User: The target is an ABM domain-containing protein from Actinomycetes.

Target sequence: MTDNNLDDELCVWTYWVRLDREDEFRRLLAQHWPTLRRLGFVLDEEPMVLRSVEDPPVYVEIFTWASEGMRPAHNHPDVIPIWEGLKALVEVRDEGRSVPGMSFPFYRRIQLQEN

Starting minibinder sequence: SELTEPAQRLAEVLKDARDGEYESTDEAYDQLEAVVRDLSVAQIASALREVAEVYPDIESIAEAYRSVAALIGKDNGKETEFLLYDLVYDLMNQ

Structure prediction before any mutation:
């Protein structure tokens, strides 16, 4: 058992992206996971990155924090500018969010069994 | 007026963070975590609302209240942890 809370550290980052800023958002998002990985804050598991089929755009980034990676990411000088930049490219929509234009819910992986 | 015990303890940590009493964000957050570890998201939001009333000029506390309140019934505590760590960081760094 090498990663005891792997299933508890999977998170789904959702971004309600400003329509005219998608190119800038994509360039900055492309830096996000690789930076976290280089710093050892996330597991070596490629993120899933999705865009809504329809406009206005919604982006989803799915990845798993390394054990104890989330807290030091908040203080890291390479991470802070990326997060501030992403926050500048999103917008509030009519749905409740933990931060304006973004959410970061956590999920647990489960194994579905066939009879 | 008089704060509930969780709100009183939370106010002390947040004031100390703002006043520069902690050497690092991790140190301050460890103290905050000790206050909230046995509270539900709803209880954390209620404590934050009380503290925001004591410190109405500190917008980041009121913002944290609104964010955590939006998570009631939706979060297992991890997203709330992210938001509370961010609150401590903001207080320590203006």

Nothing here is measured: every structure and outcome is a prediction.

The first step makes K78R, F82Y and L83V in the binder. K78 forms a salt bridge with the target's E9 and touches F106, F82 nestles among its W13, M70, H74, W83 and F104, and L83 touches its S98. What happens to affinity?

Reply: Predicted affinity falls, so the starting design remains the baseline. No reliable pose emerges. The added hydroxyl may suit F82's largely nonpolar pocket poorly, but any of the substitutions could be responsible.

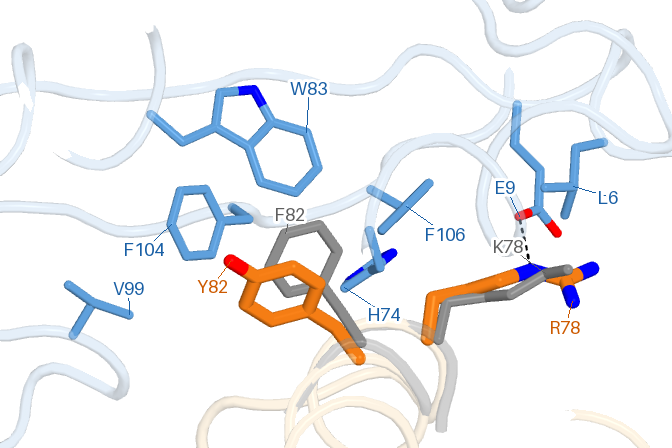
Binder F82Y and K78R near target E9, H74, W83 and F106, with old side chains gray, new ones orange and target residues blue. Dashes in these pictures mark polar contacts in a single prediction; only those that persist from model to model count as bonds in the text.

User: Next come E79D, F82L, D86E and Y89F. E79 hydrogen-bonds to the target's S98 and F104 backbone, F82 fills the pocket, D86 touches target H74, and Y89 lies against target N75 and I80. Good or bad for binding?

Reply: Predicted to be very bad, again without a trustworthy pose. Aspartate may be too short for E79's hydrogen bonds, and leucine may underfill the pocket.

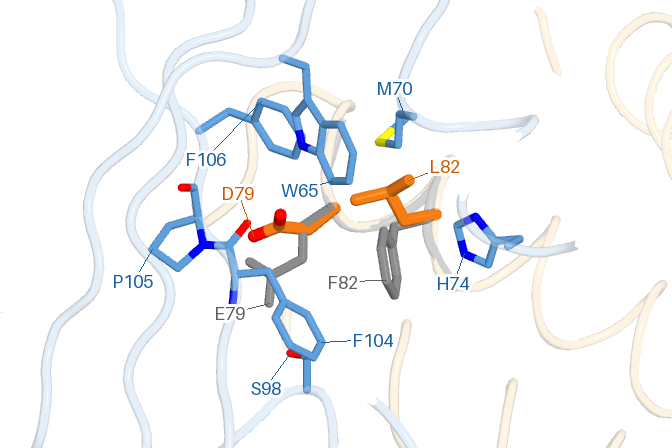
F82L and E79D, overlaid on the earlier design's pose, near target M70, H74, S98 and F104.

User: Assume only K78R and E79D are introduced, changing the binder's links to target E9, S98 and F104. Is binding predicted to drop?

Reply: Yes, sharply, and the binder cannot be placed with confidence. Both charges are preserved, which suggests that side-chain length or shape matters here.

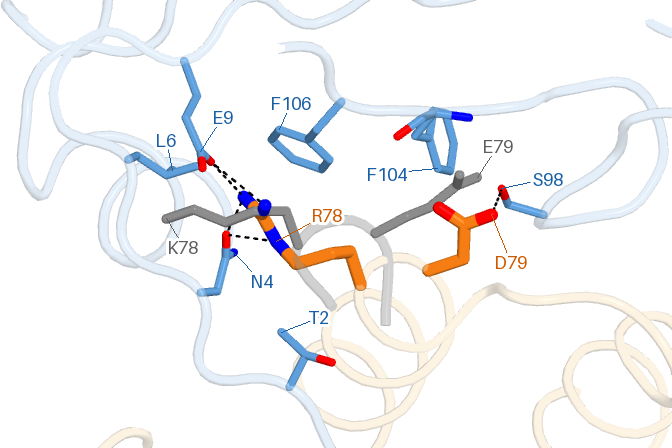
K78R and E79D near target E9, S98, F104 and F106.

User: Now K78R, at the salt bridge to target E9, is paired with S67G. S67 hydrogen-bonds to the target's S98 backbone. What's the effect on binding?

Reply: Positive, by prediction, and this becomes the baseline. R78 keeps the salt bridge and rests against target E9 and F106, while G67 only grazes S98. Neither earns the credit alone, but arginine can evidently fit, making E79D the likelier culprit in the previous step.

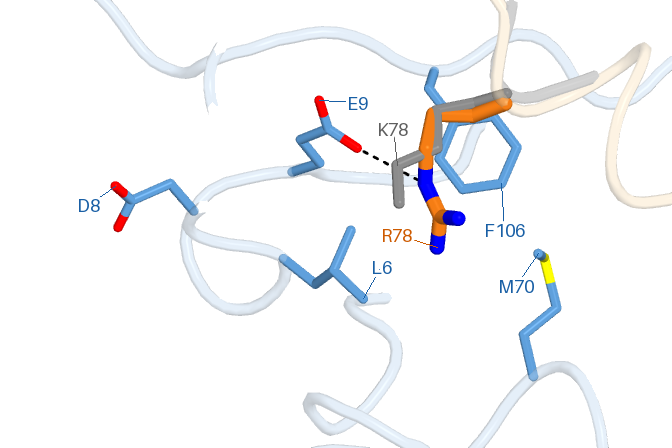
K78R near target E9, M70 and F106.

User: What happens to binding when the binder carries T25K and E79I? T25 hydrogen-bonds to target N75, and E79 to target S98 and F104.

Reply: Binding probably deteriorates, so the baseline stands. K25 merely touches N75, and I79 lies against target F104, P105 and F106. Neither keeps its hydrogen bonds, a loss that new salt bridges to target R71 apparently cannot offset.

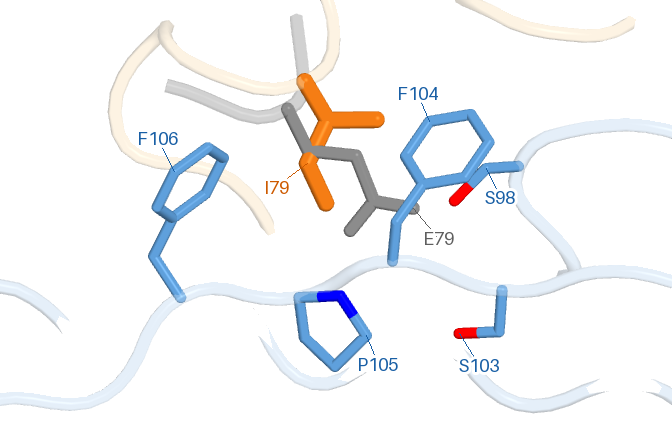
E79I near target S98, F104, P105 and F106.

User: Consider Y29F, A70V and G77P. Y29 leans on target R71, A70 meets target G96 and R97, and G77 has no lasting contact. What happens to affinity?

Reply: Computed affinity falls, and the trio is set aside. The new residues have the same partners as the old. Elsewhere, binder L71 and E79 stop packing against target S98, and F82 loses a backbone hydrogen bond to target H74, perhaps reflecting a less favorable seating.

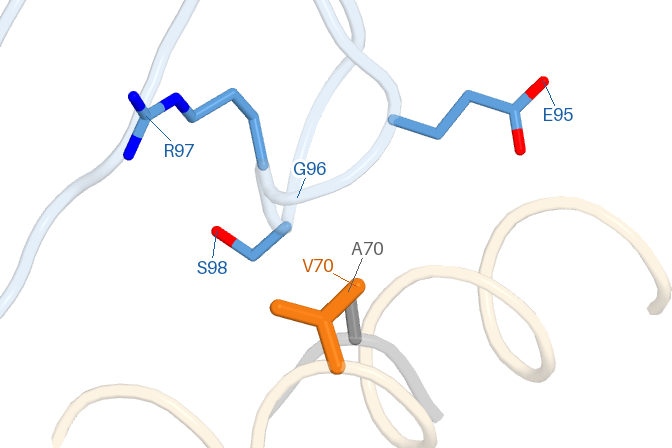
A70V beside target G96, R97 and S98.

User: Take Y29F, A70V and G77P again, adding Y65R. Y65 makes no consistent contact with the target. Good or bad?

Reply: Very good, in the prediction, and all four enter the baseline. F29 now also reaches target H74, V70 reaches target S98, and binder D26 gains a salt bridge and backbone hydrogen bond with target R71. Y65R alone separates this step from the last, so it makes the difference in this background. Yet R65 has no steady target contact either, so its effect may be indirect, through the binder's fold or charge.

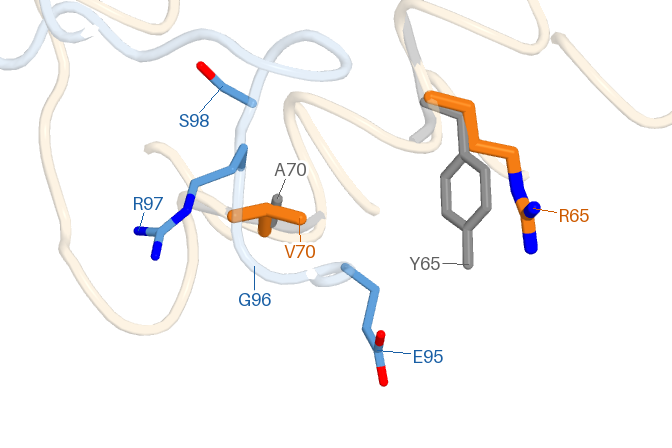
A70V and Y65R, with target G96, R97 and S98.

User: Assume A11G, I72V and M92V are introduced, at binder positions with no persistent target contact. Is binding predicted to drop?

Reply: No, it's predicted to rise, making this the baseline. The smaller residues also stay clear of the target, so contacts don't explain the gain.

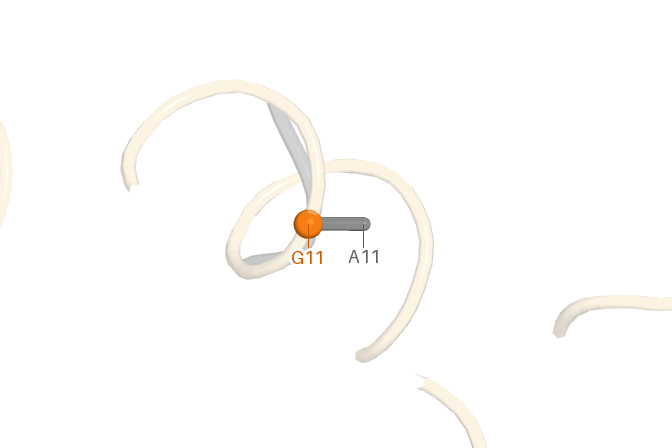
A11G, with no target residue near enough to draw.

User: What about G67P, V70H, E79K and F82L? G67 skims target S98, V70 covers the target's G96 to S98, E79 hydrogen-bonds to its S98 and F104, and F82 occupies the pocket. The effect?

Reply: Negative, with a large predicted loss, so none is kept. P67 still skims S98, but H70 loses steady contact, K79 makes neither hydrogen bond, and L82 no longer reaches target W13 or W83. Weakening several anchors together probably explains it.

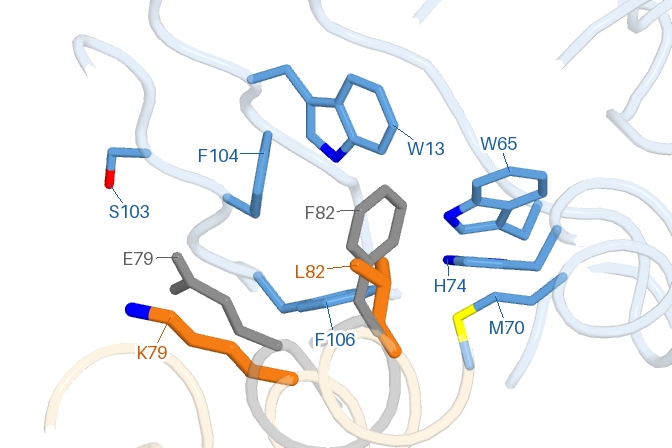
F82L and E79K near target W13, M70, H74 and F104.

User: What happens to binding with D26Y, N76I and R78G? D26 pairs with target R71, N76 touches target P105, and R78 pairs with target E9 while contacting M70 and F106.

Reply: Binding probably deteriorates greatly, leaving the baseline unchanged. Y26 keeps the backbone hydrogen bond and touches target P72, and I76 still meets P105, but G78 hardly reaches anything. Both salt bridges vanish, which is the likely cost.

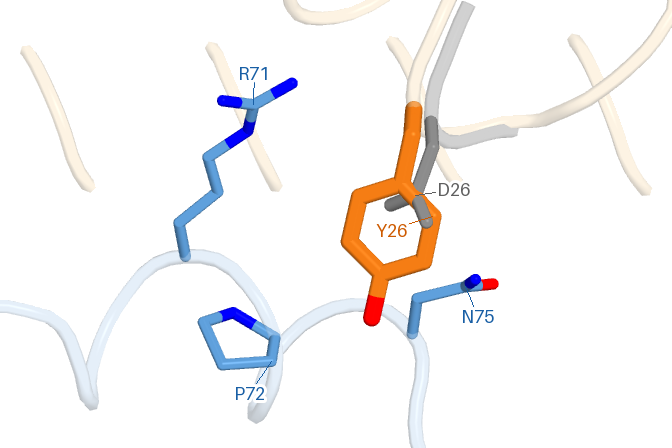
D26Y near target R71, P72 and N75.

User: Next are F29L, E81R and Y85F. F29 rests on target R71 and H74, E81 brushes target M70, and Y85 contacts all three. What happens to affinity?

Reply: Predicted affinity falls steeply, and these are dropped. F85 and R81 keep the same partners, but L29 loses H74. Leucine may cover this patch less well than a flat ring, and R81 brings positive charge toward a region containing target R71.

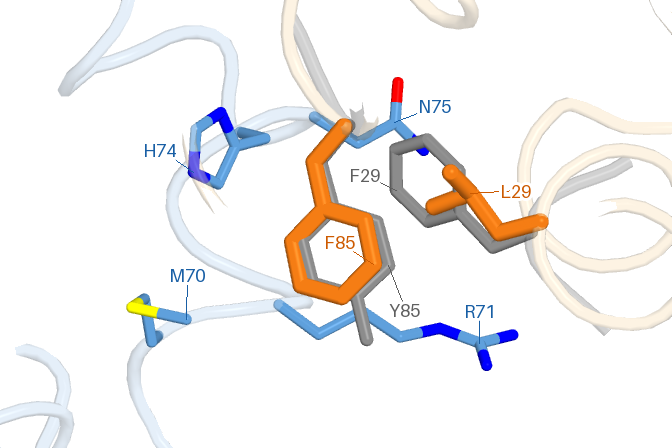
Y85F and F29L near target M70, R71 and H74.

User: Good or bad: F29Y with R78Y? F29 sits against target R71 and H74, and R78 forms the salt bridge with target E9.

Reply: Computed to be very bad, so the baseline holds. Y78 hydrogen-bonds to E9 and touches target L6 and F106, but cannot pair charges. Y29 loses H74, and binder E33 loses its salt bridge to R71. Either side could account for the decline.

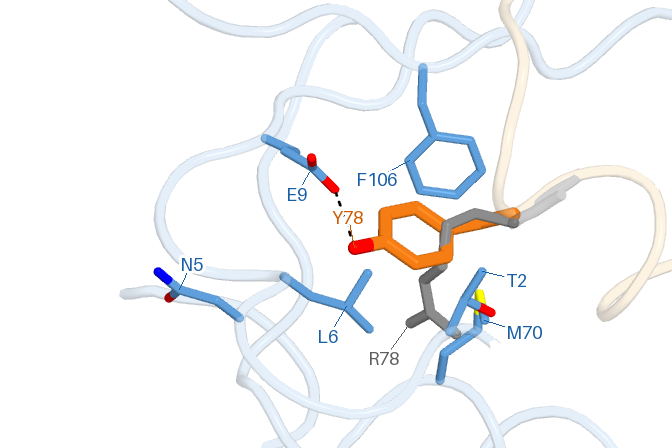
R78Y near target L6, E9 and F106.

User: Assume G67Y and N76W are introduced. G67 lies just beside target S98, and N76 against target P105. Is binding predicted to drop?

Reply: Yes, heavily, and neither is retained. There is no dependable pose to inspect, though such bulky rings may crowd the target's loop.

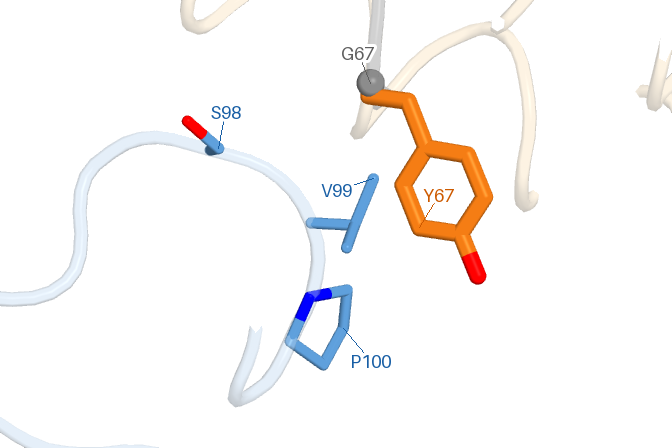
G67Y near target S98, V99 and P100.

User: Now T25Q, F29D, R65L and G67S. T25 touches target N75, F29 covers target R71 and H74, R65 has no regular partner, and G67 grazes target S98. In a word?

Reply: Negative, as modelled, so the baseline stays. Q25 still touches N75, D29 forms a salt bridge with R71, and S67 regains its hydrogen bond to S98. Those gains may be outweighed by losing the ring's contact with H74, or by losing R65, whose replacement also has no steady partner.

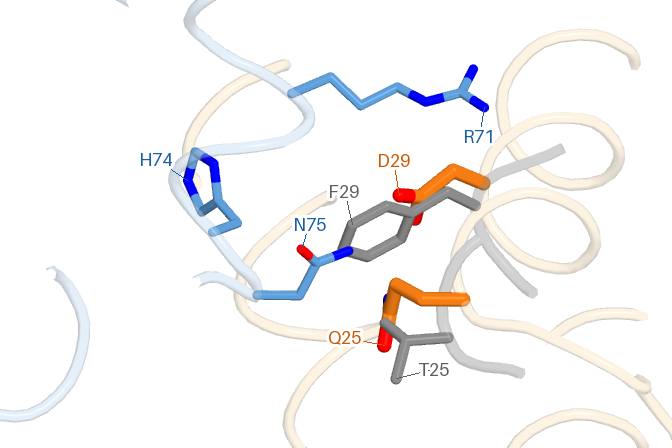
F29D and T25Q near target R71, H74 and N75.

User: What happens to binding with E33Q, F82H, L83V and Y85F? E33 pairs with target R71, F82 fills the pocket, L83 brushes target S98, V99 and F104, and Y85 contacts target M70, R71 and H74.

Reply: Binding probably stays about level, and the baseline is kept. Q33 hydrogen-bonds to R71, V83 remains peripheral, and F85 keeps its partners. H82 loses target M70 but retains the pocket's aromatic residues and hydrogen-bonds to H74. Rings seem able to stand in at 82 and 85, although gains and losses could be cancelling.

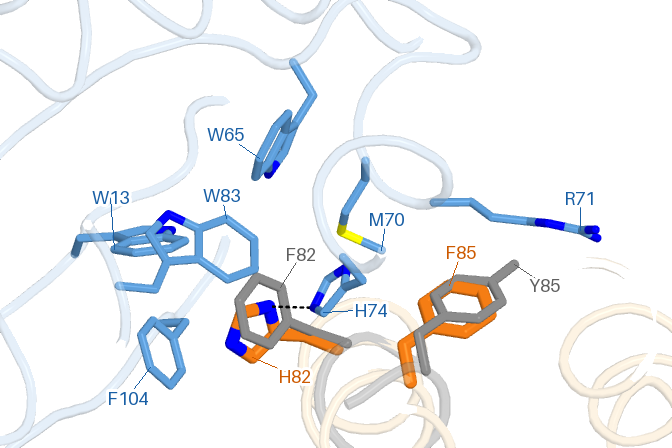
F82H and Y85F near target W13, R71, H74 and W83.

User: What happens to affinity with F82Y and D86L? F82 sits in the pocket, and D86 now forms a salt bridge with target K87.

Reply: Predicted affinity falls, so neither is adopted. Y82 stays in the pocket but loses target M70, while L86 trades its salt bridge for contact with target H74 and W83. Since H82 also loses M70 without a net penalty, the missing charge pair or tyrosine's extra bulk is a likelier cause.

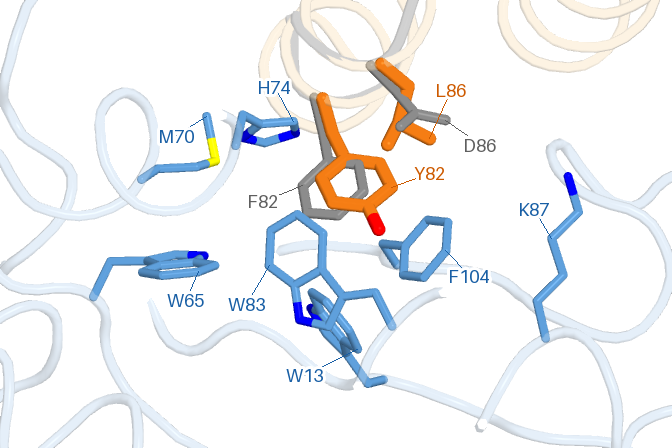
F82Y and D86L near target W13, H74, W83 and K87.

User: Good or bad: E33Y and D86K? E33 pairs with target R71, and D86 with target K87.

Reply: Predicted to be bad, and the baseline is unchanged. Y33 leaves R71 and barely reaches target M1, while K86 puts a positive charge beside K87. Binder E63 picks up a salt bridge to K87, but apparently does not make up for the repulsion and lost pairs.

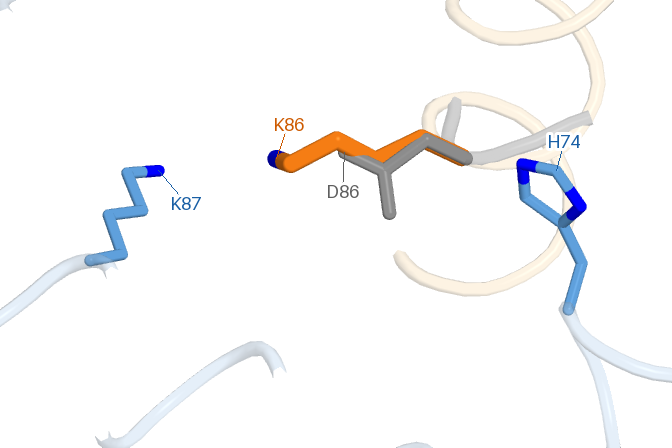
D86K near target H74 and K87.

User: Which design is best overall, and what does this target want?

Reply: The best carries A11G, Y29F, Y65R, S67G, A70V, I72V, G77P, K78R and M92V. It has a confidently modelled interface and is predicted to bind far better than the start.

Final sequence: SELTEPAQRLGEVLKDARDGEYESTDEAFDQLEAVVRDLSVAQIASALREVAEVYPDIESIAEARRGVAVLVGKDNPRETEFLLYDLVYDLVNQ

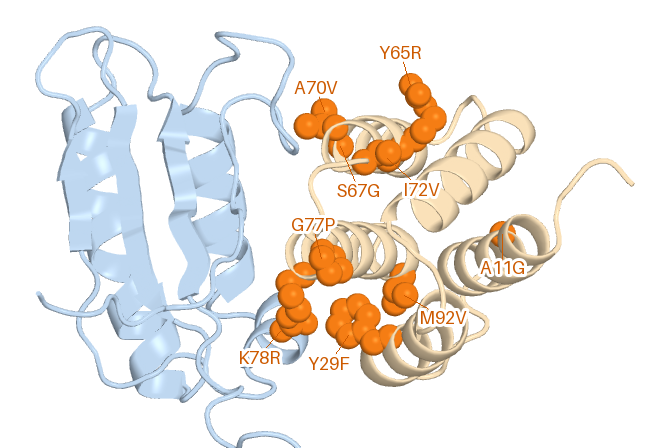
The final complex, with the target pale blue, the binder pale orange and the changed side chains as orange spheres.

The predictions favor a ring at binder position 82, phenylalanine or possibly histidine, in the pocket formed by target W13, M70, H74, W83 and F104. Binder F29 and an aromatic residue at 85 cover target R71 and H74, while Y89 rests on target N75 and I80.

Around this core, they favor complementary charges: binder D26, D30 and E33 facing target R71, D86 facing target K87, and R78 facing target E9. Along the target's loop, they favor glutamate at binder 79 for hydrogen bonds to S98 and F104, a small residue at 67 and valine at 70. Binder R65 appears helpful without a steady contact.

Since substitutions come in groups, the warnings are inferences: avoid replacing E79, putting leucine at 29 or 82, crowding 67 and 76 with large rings, or removing the charges at 26, 78 and 86.